# Editing a nanobody against an XRE family regulator

The surface this binder covers is mostly helical, with short loop segments alongside, and it mixes hydrophobic side chains with polar and charged groups. It belongs to an XRE family transcriptional regulator from Pseudomonadota, and the sequence may represent a single domain.

Target sequence: MRIDARYLKQLRRYRGLSQERLSDGCIDAGHYVSLSSIKRAEAGKCILYRTAGNLARYFNISVESLMGKDD

The binder is a 124-residue nanobody that approaches the target with three loops, CDR1, CDR2 and CDR3.

Starting nanobody: QVQLVESGGGLVQAGDSLRLACAASGIIFIINFMGWFRQAPGKEREYIARIEVRAGRTYYADSVKGRYTISRDNAKNTAYLQMNSLKPEDTANYYCAALLPGIPPTNDPKYYYWGQGTQVTVSS

Structure prediction before any mutation:
Amino acid sequence: MRIDARYLKQLRRYRGLSQERLSDGCIDAGHYVSLSSIKRAEAGKCILYRTAGNLARYFNISVESLMGKDD
Amino acid sequence: QVQLVESGGGLVQAGDSLRLACAASGIIFIINFMGWFRQAPGKEREYIARIEVRAGRTYYADSVKGRYTISRDNAKNTAYLQMNSLKPEDTANYYCAALLPGIPPTNDPKYYYWGQGTQVTVSS
């Protein structure tokens, strides 16, 4: 699936996090997200549904909010 | 960082309708939910409703379910509270509120950013 790459980058940068520190934060919070998955997501590439769900849980937002509106 | 400006309050009679608006400005991409709380004199702030900004889902307190509708105009970054069948018990200061990502969805006032409030007075 694809999420809104620009929105993910905004959320990460607002917290002052590198991609690596975001991955570490997700893992530490119990929501596994690899660094490679974050790099793919911010490059606009597809990621696993489970990975998108774990990002959403880390940010305390819905997966739908991460995807944004398609229309 | 985020500013919320309420409008639409006033004096109305029991049974009337009123529409409140809350315009958001600043770093608006960090807003996960917009919502409304109210506070009557001598009482704590009471959760009313919230809308998930990007997904559009809505949530209501049981006390107002069926009478109030929350909505949002994403182009204007504005949330609305349509209040119908108003009762004297609805008299309160109505506050727009925002919840940011990284905080679990909650009705606890302490986790919200706040507007200035707009007074709604419902006479019998």

Residues are numbered sequentially along each chain, without an antibody numbering scheme. All structures and changes in binding are computed, and none is measured at the bench. Each variant is built from and compared with the parent sequence, the best design up to that point.

## 1. R to N at position 54

Binder R54, in CDR2, forms a salt bridge with target D4, lies against target Y7 and S65, and hydrogen bonds to the S65 backbone.

Our model suggests that asparagine here greatly hinders recognition of the target. No reliable bound arrangement emerges. Being short and neutral, asparagine probably cannot replace arginine's reach or charge.

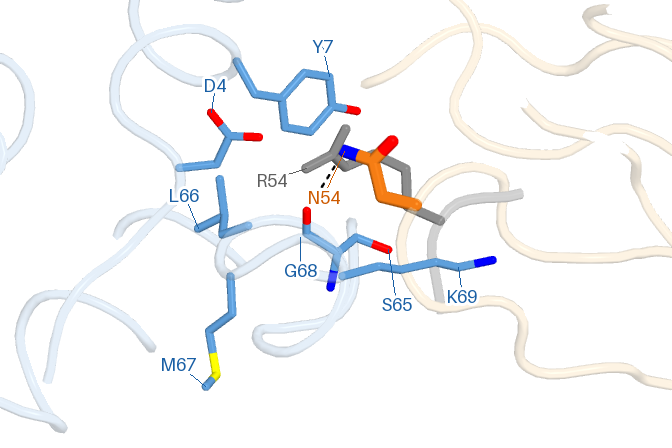
R to N at binder position 54 near target D4, Y7 and S65, with the old side chain gray, the new one orange and target residues blue. Dashes in these pictures mark polar contacts in a single prediction; only those that persist from model to model count as bonds in the text.

## 2. R to H at position 54

Histidine now replaces the same arginine, the partner of target D4, Y7 and S65.

Under this variant, interaction with the target is predicted to be strongly disfavoured. The binder's placement is again uncertain. Histidine is shorter than arginine and mostly uncharged at neutral pH, so it likely makes a poor partner for D4.

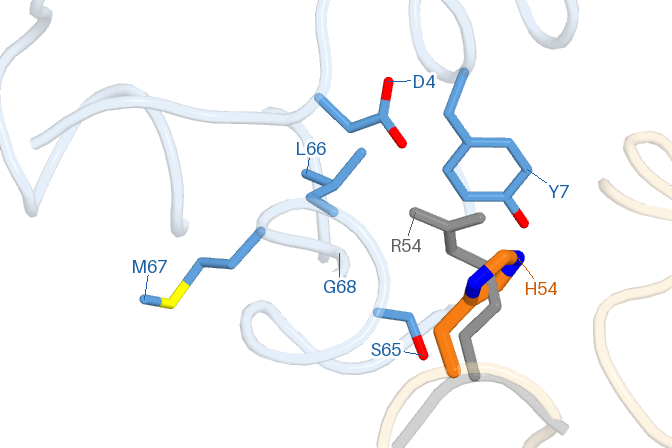
R to H at binder position 54, with target D4, Y7 and S65.

## 3. Y to K at position 111

Binder Y111, in CDR3, has no persistent contact with the target.

The variant is predicted to be affinity-enhancing and becomes the parent sequence. K111 also stays clear of the target, so direct contacts do not explain the gain.

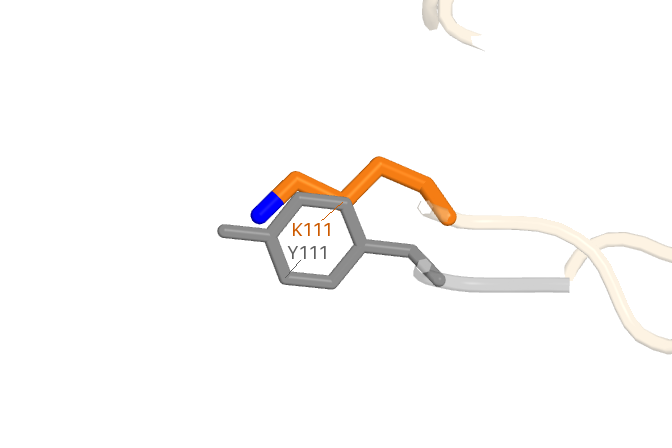
Y to K at binder position 111, with no target residue close enough to draw.

## 4. I to T at position 28

Binder I28 lies in CDR1 and makes no lasting target contact.

According to the prediction, threonine makes the binder worse at holding the target, and I28 stays. T28 makes no lasting contact either, leaving the cause unclear.

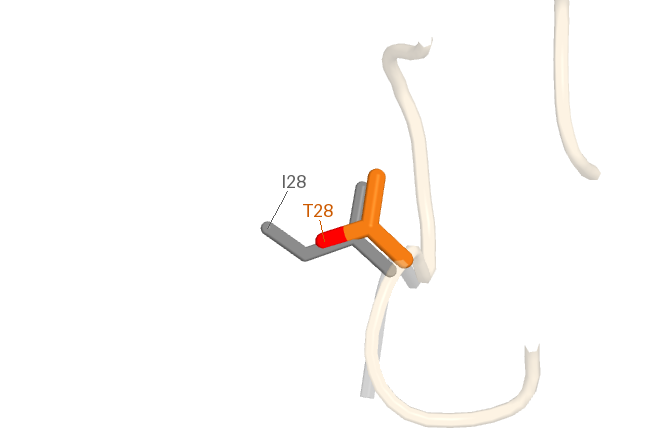
I to T at binder position 28, with no target residue in range.

## 5. F to V at position 29

In the current parent sequence, the ring of CDR1 residue F29 rests against target Q10 and Y14.

Our model suggests that valine hinders recognition, so the edit is dropped. V29 only grazes target Y7 and Q10, and binder I27 loses its contact with Y14. Valine is probably too small to cover this stretch of helix.

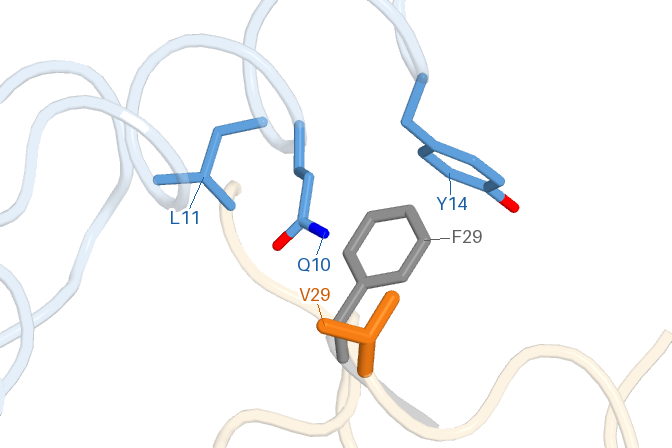
F to V at binder position 29, with target Q10, L11 and Y14.

## 6. I to M at position 103

Binder I103, in CDR3, just brushes target N60.

With methionine, the interaction is expected to be disfavoured, and I103 stays. M103 brushes N60 too, but binder G102 loses its backbone hydrogen bond to that residue and binder P104 no longer lies against it. Replacing a branched side chain with a flexible one may unsettle the loop.

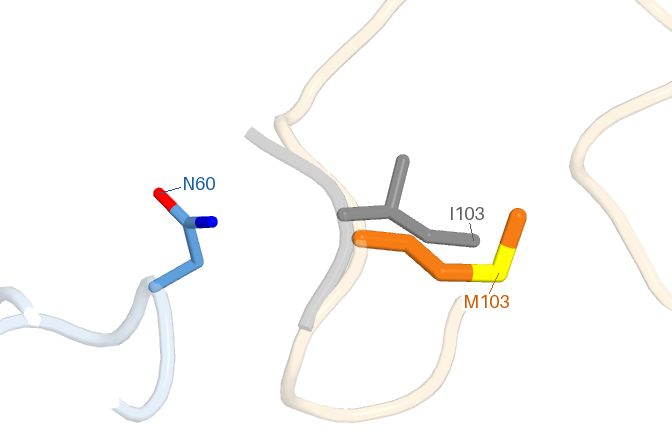
I to M at binder position 103, with target N60.

## 7. N to L at position 32

Binder N32, in CDR1, hydrogen bonds to the backbone of target N60 and lies against target I61.

The variant is predicted to be affinity-lowering and is set aside. L32 has no stable contact, and the interface rearranges. Binder F29 leaves target Q10 and Y14, binder I31 replaces I30 against Y14, and binder F33 and E52 meet I61. Leucine's side chain cannot hydrogen bond, which may remove a restraint on the pose.

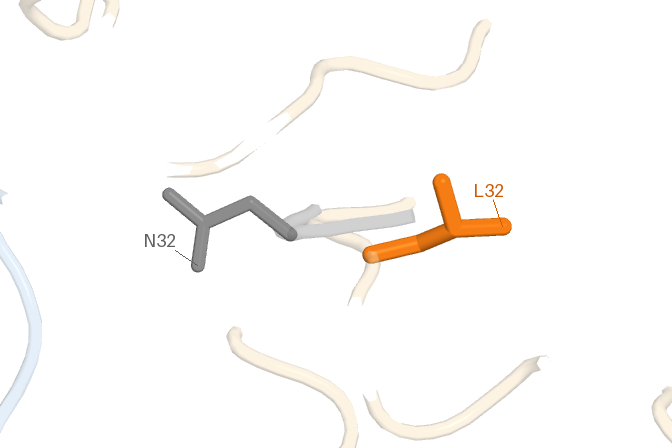
N to L at binder position 32, with the old binder overlaid on the new pose and no target residue in range.

## 8. F to T at position 29, N to S at position 32, and I to Q at position 103

Binder F29 covers target Q10 and Y14, N32 engages target N60 and I61, and I103 brushes N60.

According to the prediction, these edits together weaken the binder's hold, and none is kept. Only glancing contacts remain at the three sites: T29 with target Y7 and Q10, S32 with I61, and Q103 with N60.

Elsewhere, binder E52 gains contacts with target S62 and binder L100 meets Y14, while binder I27, P101 and P104 lose their contacts with Y14, I61 and N60, respectively. The smaller CDR1 side chains may contribute, but no single edit can be blamed.

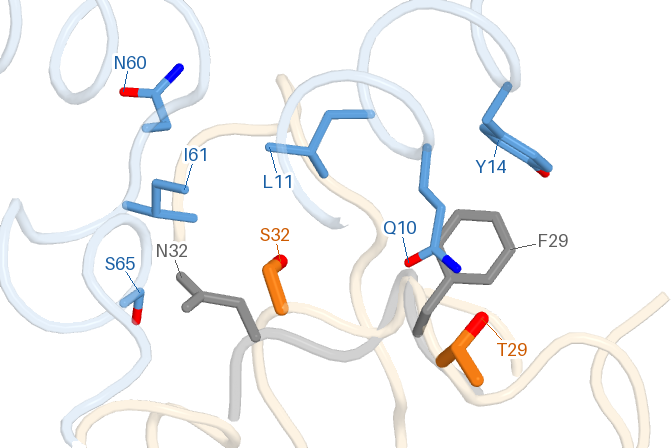
F to T at binder position 29 and N to S at position 32, with target Q10, Y14, N60 and I61.

## 9. I to T at position 30

Binder I30, in CDR1, sits against target Y14.

Our model suggests that threonine hinders recognition, so I30 stays. T30 still meets Y14, and the contacts alone do not explain the loss. A smaller, more polar side chain may suit the aromatic ring less well.

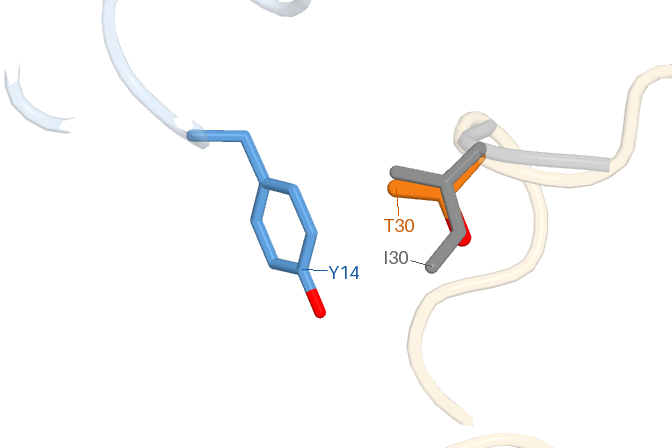
I to T at binder position 30, with target Y14.

## 10. I to T at position 28, P to A at position 101, and D to N at position 108

Of these binder residues, only P101 in CDR3 has regular target contacts, with L11 and I61. I28 in CDR1 and D108 in CDR3 have none.

Under this variant, the interaction is predicted to be strongly favoured, and all three edits enter the parent sequence. A101 lightly touches target L11, F59 and I61, while T28 and N108 remain out of contact.

No added contact explains the gain. Removing proline may free the backbone, and asparagine removes a negative charge, but neither edit is tested alone. The edit at position 28 is unfavourable by itself in variant 4, so its inclusion here does not show that it helps.

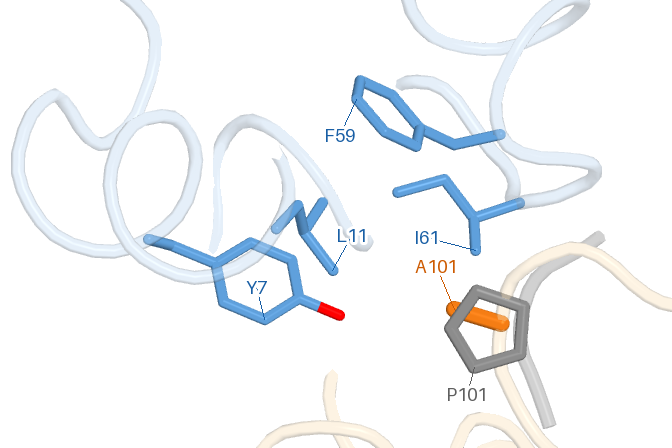
P to A at binder position 101, with target Y7, L11, F59 and I61.

## 11. L to I at position 100, I to Y at position 103, and P to T at position 105

All three sites lie in CDR3. Binder L100 has no persistent target contact, while I103 and P105 graze target N60.

The variant is predicted to be sharply affinity-lowering and is discarded. Y103 reaches target R15, but I100 and T105 make no lasting contact. Binder P104 moves from target N60 to Y58, binder G102 loses its hydrogen bond to N60, and binder R57 loses its bond to target S62. The edits together appear to pull the loop away from N60.

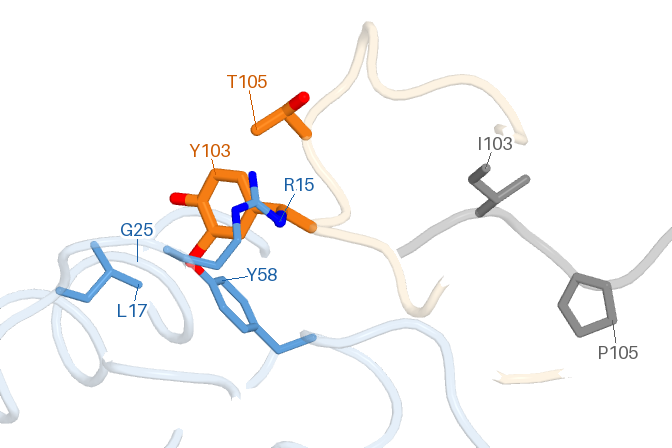
I to Y at binder position 103 and P to T at position 105, with the old binder overlaid on the new pose near target R15 and Y58.

## 12. G to Y at position 102

Binder G102, in CDR3, uses its backbone to hydrogen bond with the backbone of target F59 and with target N60.

According to the prediction, tyrosine makes the binder better at holding the target, and it joins the parent sequence. Y102 keeps those bonds, nestles among target L11, Y14, R15, Y58 and F59, and adds a hydrogen bond to the L11 backbone.

The ring likely fills a largely hydrophobic space that glycine leaves empty, with the hydroxyl providing a polar anchor. This apparently outweighs the loss of the hydrogen bond between binder R57 and target S62.

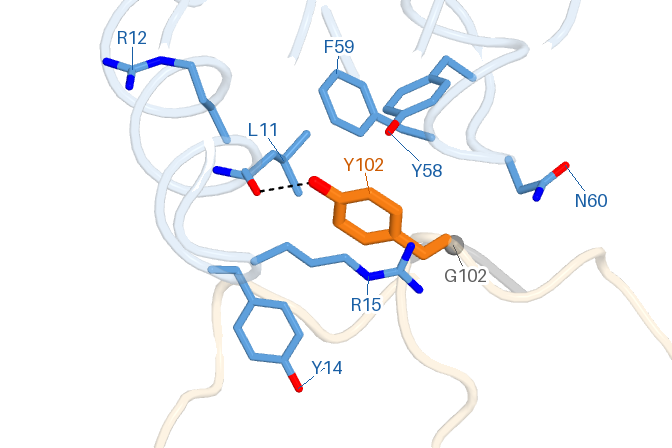
G to Y at binder position 102, with target L11, Y14, R15, Y58, F59 and N60.

## 13. F to L at position 29

Binder F29 still lies against target Q10 and Y14.

Our model suggests that leucine hinders recognition, and F29 stays. Like valine, leucine only skims target Y7 and Q10. Hydrophobicity alone seems insufficient, and the breadth of a flat ring may be what reaches Y14.

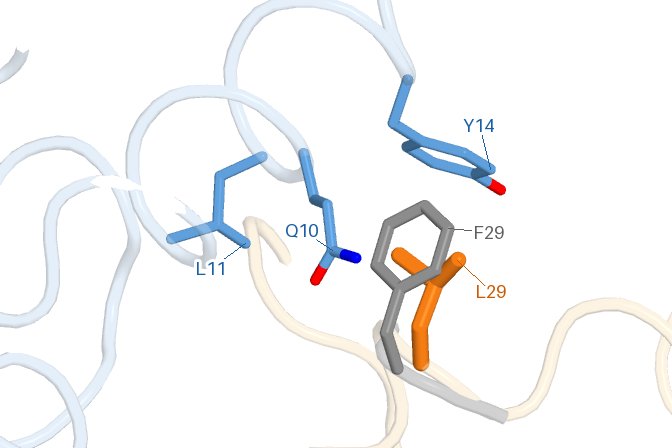
F to L at binder position 29, with target Q10, L11 and Y14.

## 14. I to M at position 27

Binder I27, in CDR1, leans on target Y14.

With methionine, the interaction is expected to be essentially unaffected, and the parent sequence stands. M27 keeps the Y14 contact, suggesting that side-chain shape matters little here.

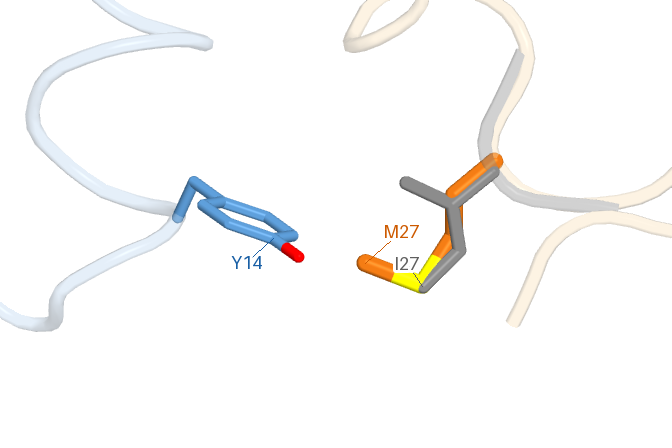
I to M at binder position 27, with target Y14.

## 15. I to E at position 27

Negatively charged glutamate now replaces the same isoleucine beside target Y14.

The variant is predicted to be roughly affinity-preserving, so I27 stays. E27 makes only slight contact with Y14. Since this costs little, position 27 probably sits at a tolerant edge of the interface.

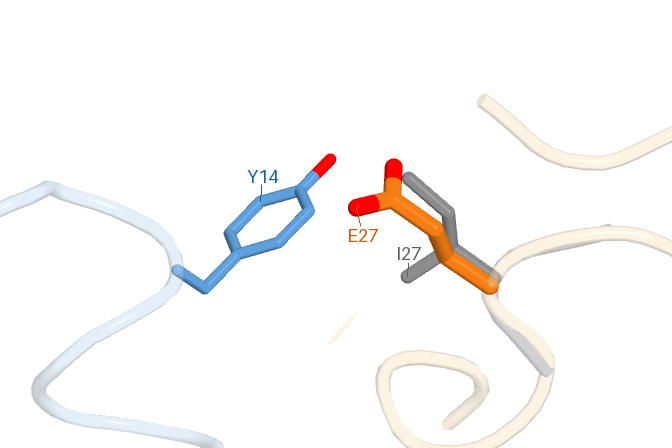
I to E at binder position 27, with target Y14.

## 16. R to N at position 54

The edit from variant 1 returns in the current parent sequence, where binder R54 still engages target D4, Y7 and S65.

According to the prediction, it makes the binder much worse at holding the target, and R54 stays. N54 keeps the S65 contact and the hydrogen bond to its backbone but loses D4 and Y7, while binder Y102 loses contact with target Y58. Hydrogen bonding to S65 is apparently no substitute for arginine's length and charge.

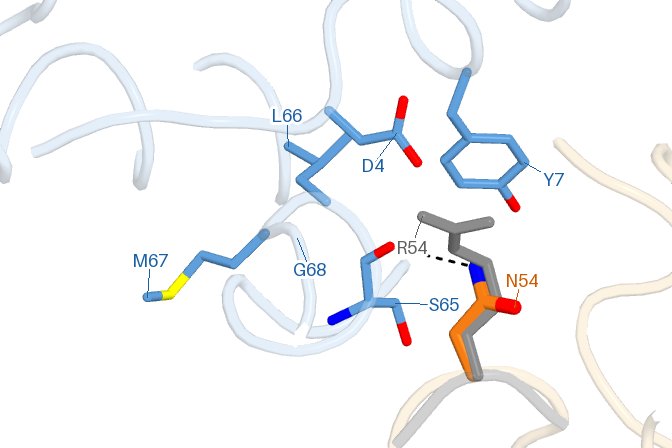
R to N at binder position 54, with target D4, Y7 and S65.

## 17. A to M at position 101

Binder A101, in CDR3, lightly touches target L11, F59 and I61.

Our model suggests that methionine greatly hinders recognition, and it is not kept. M101 presses against L11 and I61, binder F29 gains contacts with target Y7 and L11, and binder I103 meets Y14. However, binder Y102 loses its hydrogen bond to L11 and its packing against L11 and Y14. The longer side chain probably crowds its neighbour out of place.

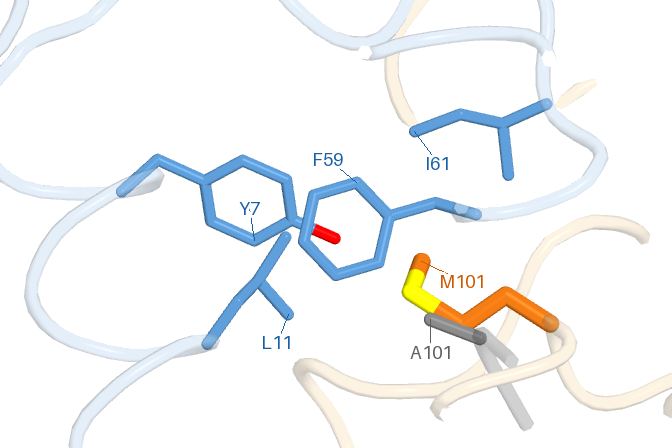
A to M at binder position 101, with target Y7, L11, F59 and I61.

## What this target wants from a binder

The best design is variant 12, which carries I to T at position 28, P to A at position 101, G to Y at position 102, D to N at position 108, and Y to K at position 111. It is predicted to bind far better than the starting nanobody, with a confidently modelled interface.

Final nanobody: QVQLVESGGGLVQAGDSLRLACAASGITFIINFMGWFRQAPGKEREYIARIEVRAGRTYYADSVKGRYTISRDNAKNTAYLQMNSLKPEDTANYYCAALLAYIPPTNNPKKYYWGQGTQVTVSS

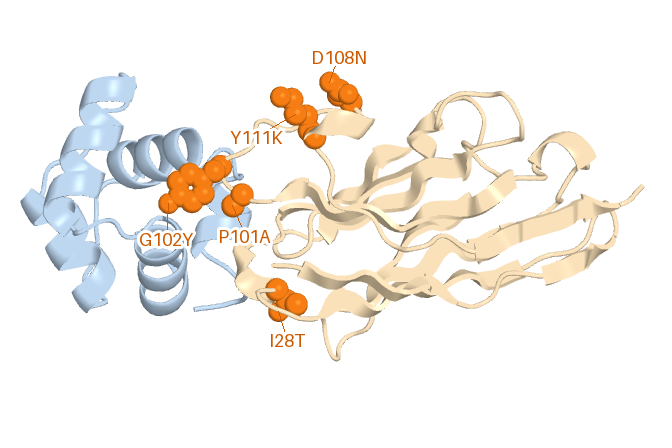
The final complex, with the target pale blue, the binder pale orange and side chains that differ from the start shown as orange spheres.

In CDR1, the predictions favor an aromatic ring at position 29 against target Q10 and Y14, hydrophobic isoleucine at 30 against Y14, and asparagine at 32 to hydrogen bond with the N60 backbone. Position 27 tolerates varied chemistry.

In CDR2, they favor long, positively charged arginine at 54, reaching target D4, Y7 and S65. Binder E52 hydrogen bonds to target S62 and S65, while binder A55 and R57 meet target E64, the latter through a salt bridge. These three positions are untested, as is framework R72, which sits near the like charge of target K69.

In CDR3, they favor tyrosine at 102, filling the space among target L11, Y14, R15, Y58 and F59, with a compact neighbour at 101. Lysine at 111 is also favored, for reasons the contacts do not reveal.

The predictions argue against shortening or neutralizing R54, shrinking F29, removing the hydrogen bond of N32, or placing a long side chain at 101. They also disfavor CDR3 edits that draw binder positions 102 and 104 away from target N60, even when new contacts form elsewhere.